Scientist: A lone aspartate carries the only negative charge in our site on UPF0102 protein HQ494_13995, from Alphaproteobacteria. Here is that target: MAPTAKPAKQKAWRLGHVAELFATWRLRLKGYRIITRRFRSRVGEIDIIARRGDVLVFIEVKARRDAATAAHAISARQKRRITRTAQVFVQAHPSLALMDQRFDAILVSPRRWPVHLVDAWRPGL

The starting design is a 73-residue minibinder: MPLRERRAKRAFRAIYKKAYKIYKKKGSKKAYKYFLRQFIKAMKELKKRGFSKKVYERFFRRFEFNLEIFLLP

Computed backbone of the complex, before any changes:
């Protein structure tokens, strides 16, 4: 059984905040407009909300050891929480309901460039 | 975006705006019923008018996502 928690995990969490800022910058270079960061509601939080063209994008930033492992890091429960939080956001910004919604992940590692997984999951069938 | 799809998107906007007005004035249950009725009607119309499967699925997901907004407290 591998250990579940270490001081390195807390350090990666703090570096995740810095990487979140760099992710924001890189998104802007890709033509995204950042609408808000760290949007909070009673049902959850979304790290980055951005738009590009007719697509409204809800982005989760995950710390990881490598890209393959981190792709499994977003649980079904977390996906549901992010989806509910996105719905709260759109309720508060009804003009944005016209846009197509997309859920992305950005995988952050200290040793590698962040990986942007476009359309990482699709909520509720 | 083709003109037909743009017109369909404007129709969605009108449906959503009216549903939101109902939500604010009459509550979530009435807004949900209105939006669901319009969702069903719109999907039938898109199919009848021969929109591609891709466009149909895009509008289905858009309606589905927004339907649950009216169930929020």
């Amino acid at each position: 059984m591998a250990p579940t928690a270490k001081p390195a995990k807390q350090k990666a969490w703090r570096l995740g905040h810095v990487a979140e800022l760099f992710a924001t910058w890189r998104l802007r270079l890709k033509g995204y407009r950042i609408i808000t960061r760290r949007f909070r509601s009673r049902v959850g939080e979304i790290d980055i909300i951005a738009r590009r063209g007719d697509v409204l994008v809800f982005i989760e930033v995950k710390a990881r050891r490598d890209a393959a492992t981190a792709a499994h890091a977003i649980s079904a429960r977390q996906k549901r929480r992010i989806t509910r939080t996105a719905q709260v956001f759109v309720q508060a910004h009804p003009s944005l309901a016209l846009m197509d919604q997309r859920f992305d992940a950005i995988l952050v590692s200290p040793r590698r460039w962040p990986v942007h997984l476009v359309d990482a999951w699709r909520p509720g069938l | 975006m083709p003109l037909r799809e743009r017109r369909a998107k404007r129709a969605f906007r009108a449906i959503y705006k009216k549903a939101y007005k109902i939500y604010k004035k009459k509550g979530s249950k009435k807004a949900y019923k209105y939006f669901l009725r319009q969702f069903i009607k719109a999907m039938k119309e898109l199919k009848k008018r021969g929109f591609s499967k891709k466009v149909y699925e895009r509008f289905f997901r858009r309606f589905e996502f927004n339907l649950e907004i009216f169930l929020l407290p």

How should I read what happens when it is mutated?

Colleague: As predictions, because every structure is modelled and every verdict on binding is computed from that model rather than measured. Each variant is built on the running best and compared with it.

Scientist: Take R to I at position 62, F to S at position 65 and N to E at position 66, in the binder's third helix. What do the old residues touch?

Colleague: Nothing we can trust, as the starting design has no reliable placement on the target. The variant ranks lower. It has no reliable placement either, so contacts offer no explanation.

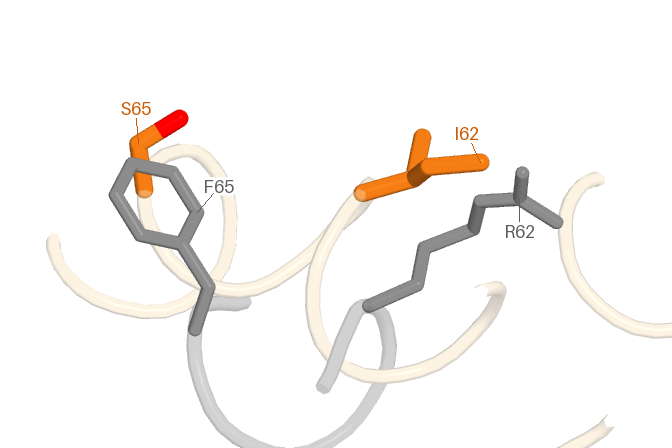
F to S at position 65 and R to I at position 62, with the old binder laid onto the new pose, old side chains gray, new ones orange, and no target residue (otherwise blue) near enough to draw. Dashes in these pictures mark polar contacts in a single prediction; only those that persist from model to model count as bonds in the text.

Scientist: What about R to N at position 13 in the first helix, F to M at position 63 in the third, and L to V at position 72 in the tail loop?

Colleague: Again the old residues have no dependable contacts. This one ranks worse, and its docking remains too uncertain to say why.

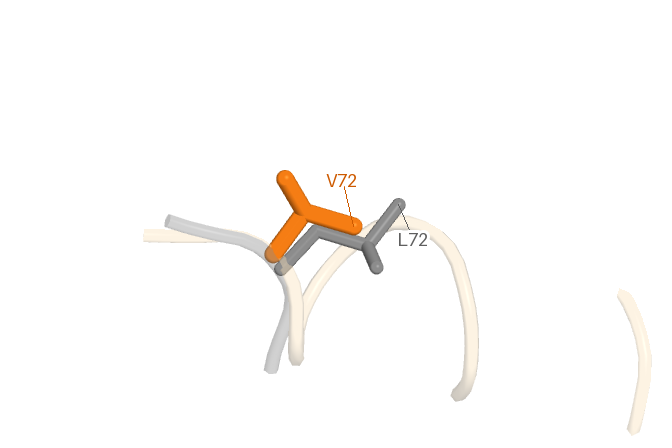
L to V at position 72, with the old binder laid onto the new pose and no target residue within drawing range.

Scientist: And E to G at position 68, in the third helix, with L to V at position 72, still from that uncertain start?

Colleague: Predicted affinity increases, making this the running best. A credible pose appears, with binder V72 against target Q87, V88 and Q91, and G68 grazing Q87. A compact nonpolar side chain may suit that helix surface, but valine was in the previous variant too, and neither mutation is tested alone.

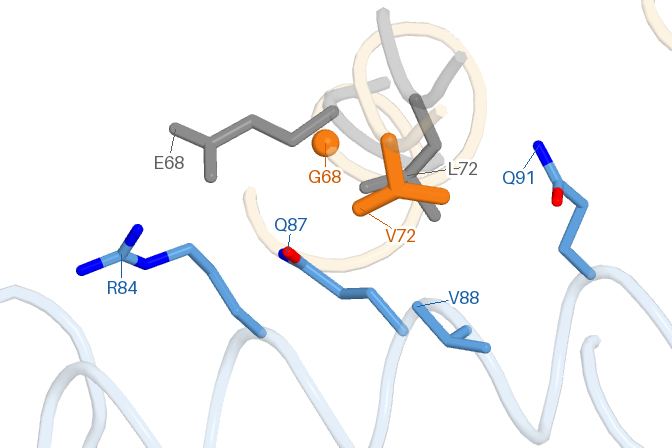
L to V at position 72 and E to G at position 68, with target R84, Q87, V88 and Q91.

Scientist: Binder R62 now hydrogen-bonds to the backbone of target L98 and lies against that aspartate, D100, in a salt bridge. What does R to Q at position 62 do?

Colleague: Predicted binding is far stronger, and this becomes the running best. Q62 hydrogen-bonds to target Q101 instead. The mutation stands alone, so it earns the credit. A shorter, neutral amide probably fits here better than arginine, even at the cost of a salt bridge.

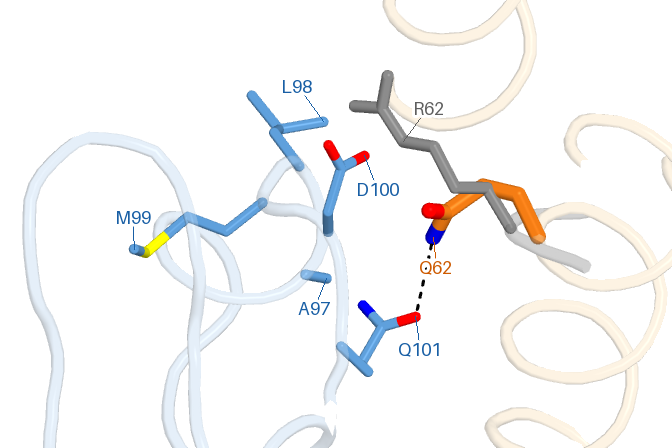
R to Q at position 62, with target A97 through Q101.

Scientist: Next come R to D at position 13, Y to L at position 23 and Q to R at position 62. R13 salt-bridges to target D54, rests on L98 and bonds to its backbone. Y23 hydrogen-bonds to target Q91, and Q62 to Q101.

Colleague: The variant ranks far lower. D13 keeps only the packing on L98, L23 has no lasting contact, and R62 returns to L98. Binder K9 also loses its salt bridges to target D54 and D100. Restoring arginine at 62 is a likely contributor, given the preceding result.

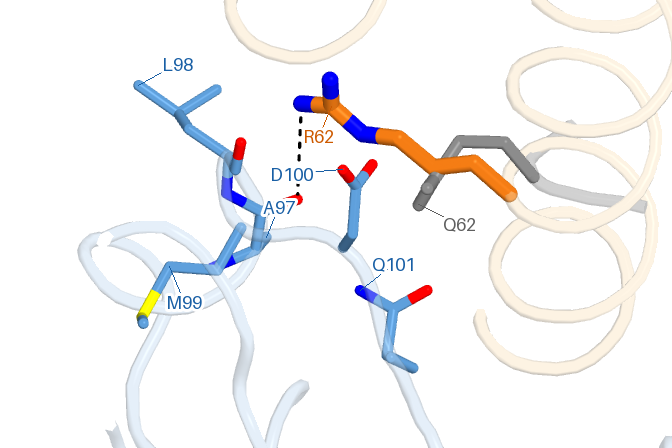
Q to R at position 62, with target A97 through Q101.

Scientist: How about F to Y at position 35? That phenylalanine, in the second helix, makes no consistent target contact.

Colleague: It is computed to be strongly unfavorable. Y35 makes none either, so direct contacts don't explain it. Elsewhere, binder Y20 gains a bond to target Q91's backbone, while binder K9 loses target D54 and binder N66 loses A97. The added hydroxyl may disturb the binder's own packing.

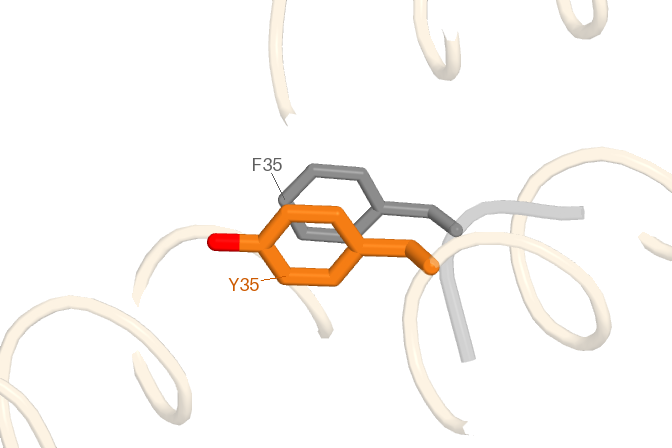
F to Y at position 35, with no target residue close enough to show.

Scientist: Consider K to L at position 9, R to K at position 61 and Q to A at position 62. K9 pairs with target D54 and D100, R61 lies against target R122 despite their like charges, and Q62 bonds to Q101.

Colleague: Predicted affinity decreases sharply, and the pose becomes unreliable. Leucine and alanine cannot make those polar side-chain links, which may matter, though the three effects can't be separated.

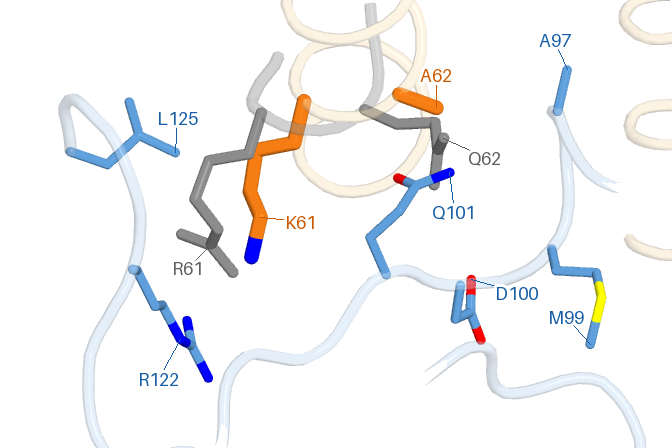
Q to A at position 62 and R to K at position 61, with target A97, D100, Q101 and R122 among those drawn.

Scientist: Then R to E at position 13 with V to I at position 72? R13 contacts target D54 and L98, while V72 sits on Q87, V88 and Q91, its backbone bonded to Q91.

Colleague: That ranks much worse. I72 keeps valine's contacts, and E13 only rests on L98. The salt bridges from binder positions 9 and 13 to target D54 go, as does binder K17's contact with L98. Those losses might contribute, but the cause is unclear.

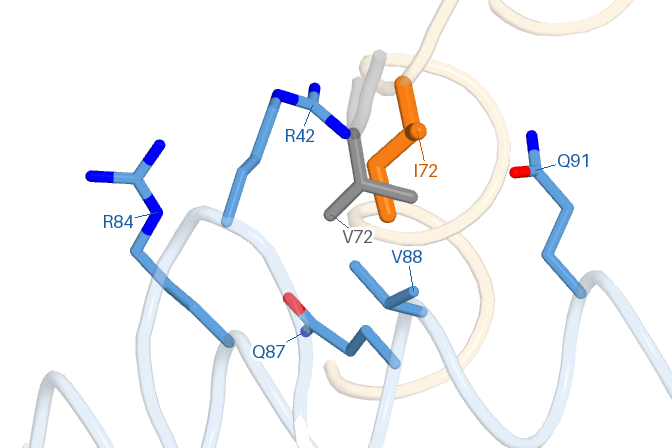
V to I at position 72, with target R42, R84, Q87, V88 and Q91.

Scientist: Binder F65 nestles among target T83, A86, Q87, V90, Q101 and F103, with a backbone bond to Q87, and V72 lies along the same target helix. What of F to M at position 65 and V to A at position 72?

Colleague: Predicted binding is far weaker. M65 reaches target P123 but leaves T83 and V90, and A72 no longer packs against Q91, although both backbone bonds survive. A flexible chain and a methyl group probably cover this surface less well than a ring and a branched side chain.

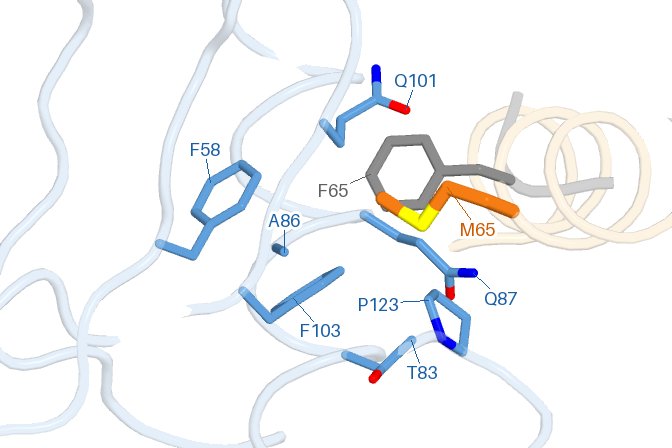
F to M at position 65, with target F58, T83, A86, Q87, Q101, F103 and P123.

Scientist: Try Y to D at position 16 and F to Y at position 65. Y16 lies on target A97 and L98, and F65 occupies its pocket beside target F103.

Colleague: The pair ranks far lower, with no trustworthy pose. Aspartate would put charge on a nonpolar patch, and tyrosine would bring a hydroxyl into a largely nonpolar pocket. Either could be responsible.

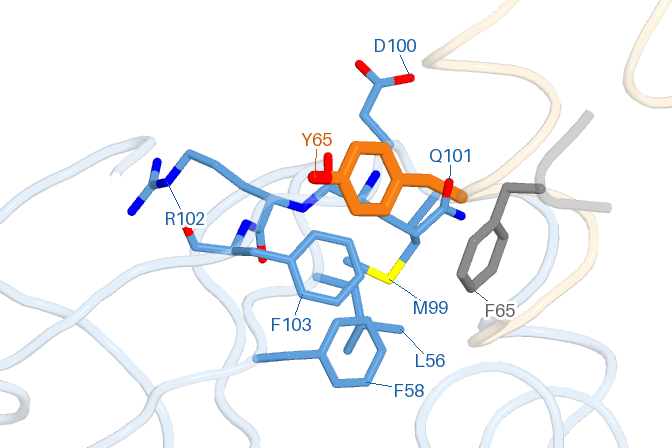
F to Y at position 65, with the variant laid onto the earlier pose and target F58, Q101 and F103 among those drawn.

Scientist: And R to W at position 58 with E to Y at position 64, both in the third helix? Binder R58 salt-bridges to target D100, and E64 only brushes Q87.

Colleague: They are computed to be very unfavorable, and the binder's placement turns uncertain. Losing the charge pair with D100 is a plausible cause, as is the bulk of two new aromatic side chains.

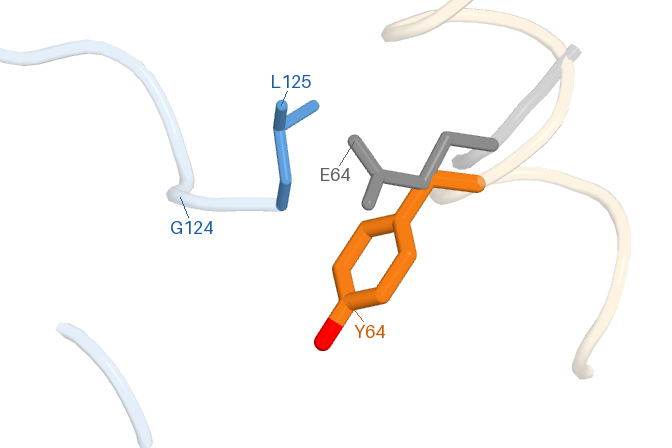
E to Y at position 64, with target G124 and L125.

Scientist: What about R to K at position 13, which contacts target D54 and L98, and F to L at position 65, in the pocket?

Colleague: Predicted affinity decreases steeply, and no convincing pose remains. Both mutations preserve the general chemistry, so shape may matter: leucine is nonpolar but lacks the ring's broad, flat face.

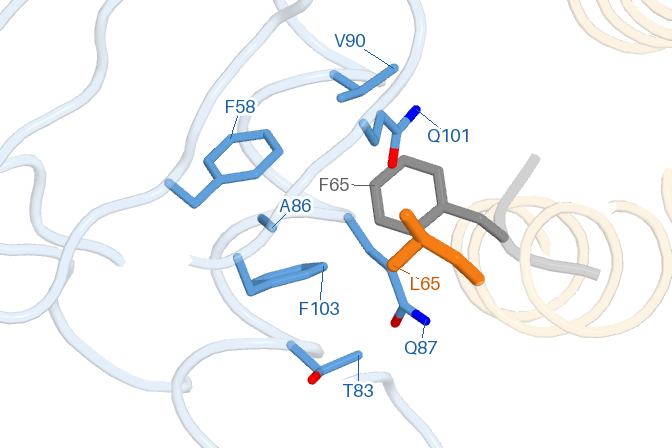
F to L at position 65, with target F58, T83, A86, Q87, V90, Q101 and F103.

Scientist: Suppose it is F to H at position 65, in that pocket, and V to I at position 72, on target Q87, V88 and Q91.

Colleague: This ranks far worse, without a dependable pose. Histidine is flat but smaller and more polar, perhaps a poor partner for target V90 and F103. Isoleucine has now appeared in two poorer variants, so it may share the blame.

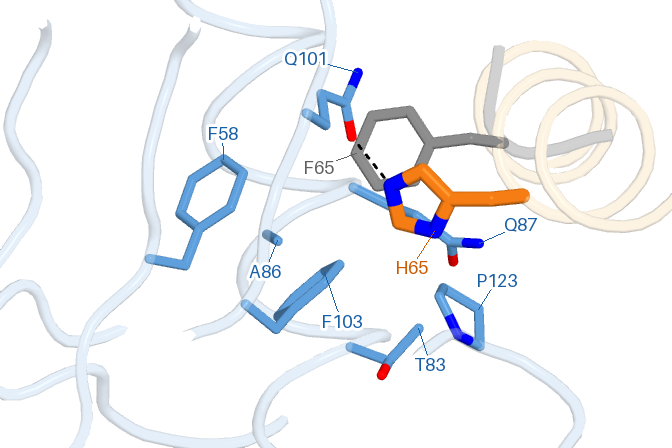
F to H at position 65, with target F58, T83, A86, Q87, Q101, F103 and P123.

Scientist: Now K to V at position 17, F to H at position 65 and V to K at position 72. K17 leans on target L98, and the other two hold the pocket and the helix surface.

Colleague: Predicted binding is much weaker, and the docking is again unresolved. Making two nonpolar contact residues polar at once probably hurts, while the part played by V17 is unknown.

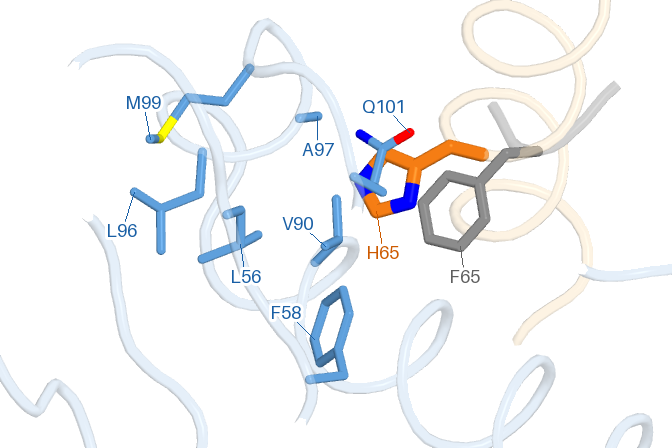
F to H at position 65, with the variant laid onto the earlier pose and target F58, V90 and Q101 among those drawn.

Scientist: How do R to Y at position 13 and Q to F at position 62 fare? The old residues link to target D54 and L98, and to Q101, respectively.

Colleague: They rank far lower, leaving no credible pose. Phenylalanine cannot reproduce glutamine's hydrogen bonding, and either ring may crowd the surface around target L98.

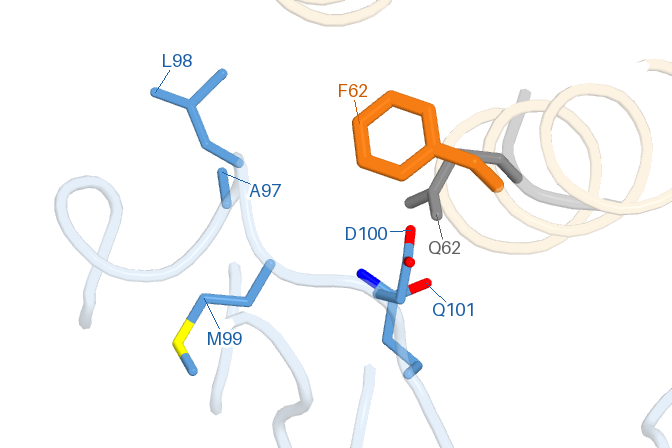
Q to F at position 62, with target A97 through Q101.

Scientist: Take K to R at position 17, R to W at position 61 and F to Y at position 65. The old residues meet target L98, R122 and the pocket, in that order.

Colleague: The combination is computed to be highly unfavorable, with the placement in doubt. Removing the like-charge pairing with R122 isn't enough to help here. Tyrosine at 65 again accompanies a lost pose, suggesting that the pocket disfavors its hydroxyl.

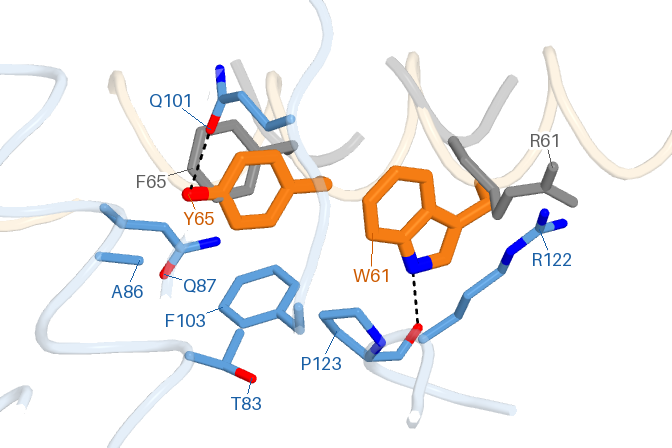
F to Y at position 65 and R to W at position 61, with target Q87, F103 and R122 among those drawn.

Scientist: Next are R to D at position 13, Y to F at position 16 and S to K at position 28. R13 contacts target D54 and L98, Y16 lies on A97 and L98, and S28, in the second helix, has no stable partner.

Colleague: This ranks higher and becomes the running best. D13 rests on target L98, F16 packs on P94 and A97, and K28 skims Q91. Binder K9 trades its salt bridges for a bond to L98's backbone, while binder Y20 and Q62 gain bonds to the backbones of Q91 and A97. Phenylalanine may suit that nonpolar patch, though no mutation is isolated. Evidently the bridges to D54 are dispensable in this setting, so their loss alone is a doubtful explanation for earlier setbacks.

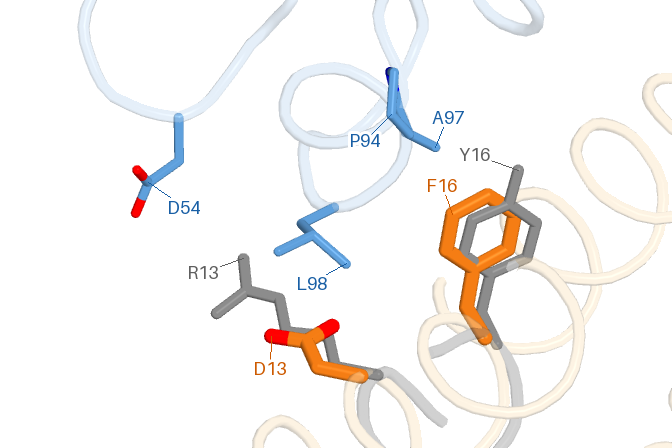
Y to F at position 16 and R to D at position 13, with target D54, P94, A97 and L98.

Scientist: What about Y to V at position 20 and P to N at position 73? Y20 bonds to target Q91's backbone and lies on P94, while the tail's P73 rests on target V43.

Colleague: Predicted affinity decreases greatly. V20 has no persistent contact, N73 only grazes target Q91, and binder F16 slips off P94. Valine probably lacks tyrosine's reach as well as its hydroxyl, and asparagine may suit V43 less than proline does.

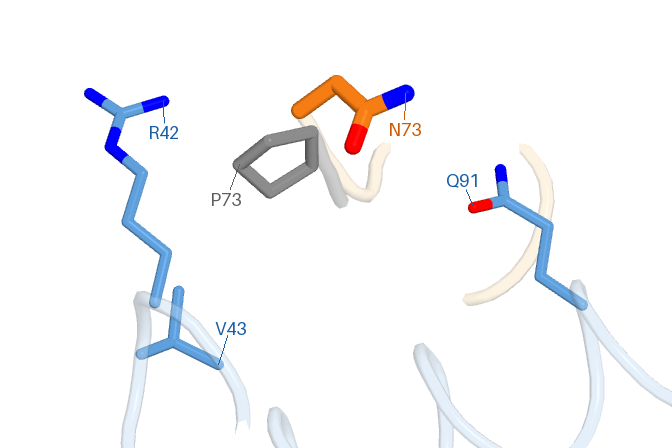
P to N at position 73, with target R42, V43 and Q91.

Scientist: So which design is best overall?

Colleague: The one carrying D13, F16, K28, Q62, G68 and V72. It ranks far higher than the start and has a confidently predicted interface: MPLRERRAKRAFDAIFKKAYKIYKKKGKKKAYKYFLRQFIKAMKELKKRGFSKKVYERFFRQFEFNLGIFLVP

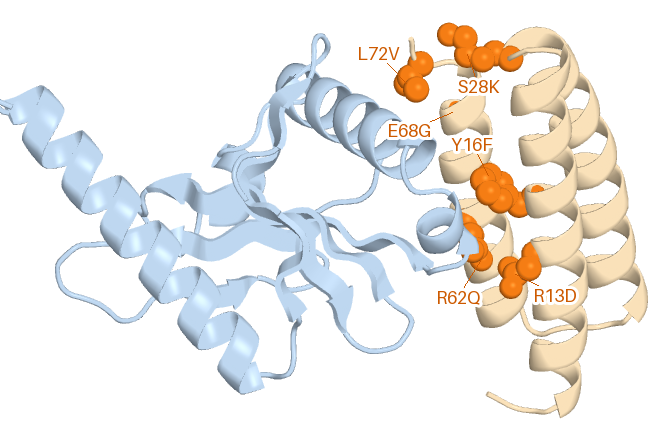
The final complex, with the target pale blue, the binder pale orange and side chains that differ from the start as orange spheres.

Scientist: What does this target want from a binder?

Colleague: The predictions favor phenylalanine at binder position 65, among target F58, A86, Q87, V90, Q101 and F103. Every variant replacing it ranks lower, though always alongside other mutations. Nonpolar I69, V72 and P73 extend that contact along the target's helix and onto V43.

The clearest single gain is glutamine over arginine at binder position 62, where the amide ends up bonding to the backbone of target A97, L98 and M99. Nearby, binder N66 also bonds to A97, and binder R58 supplies a positive partner for D100. On the first helix, the models favor aromatic residues at 16, 20 and 23, covering target Q91, P94 and A97, with K9 and D13 meeting L98.

They argue against polar or non-aromatic replacements at 65, departures from glutamine at 62 or valine at 72, and tyrosine at 35, even though it lies away from the interface. Nor do they reward salt bridges for their own sake, since two of the improvements give some up.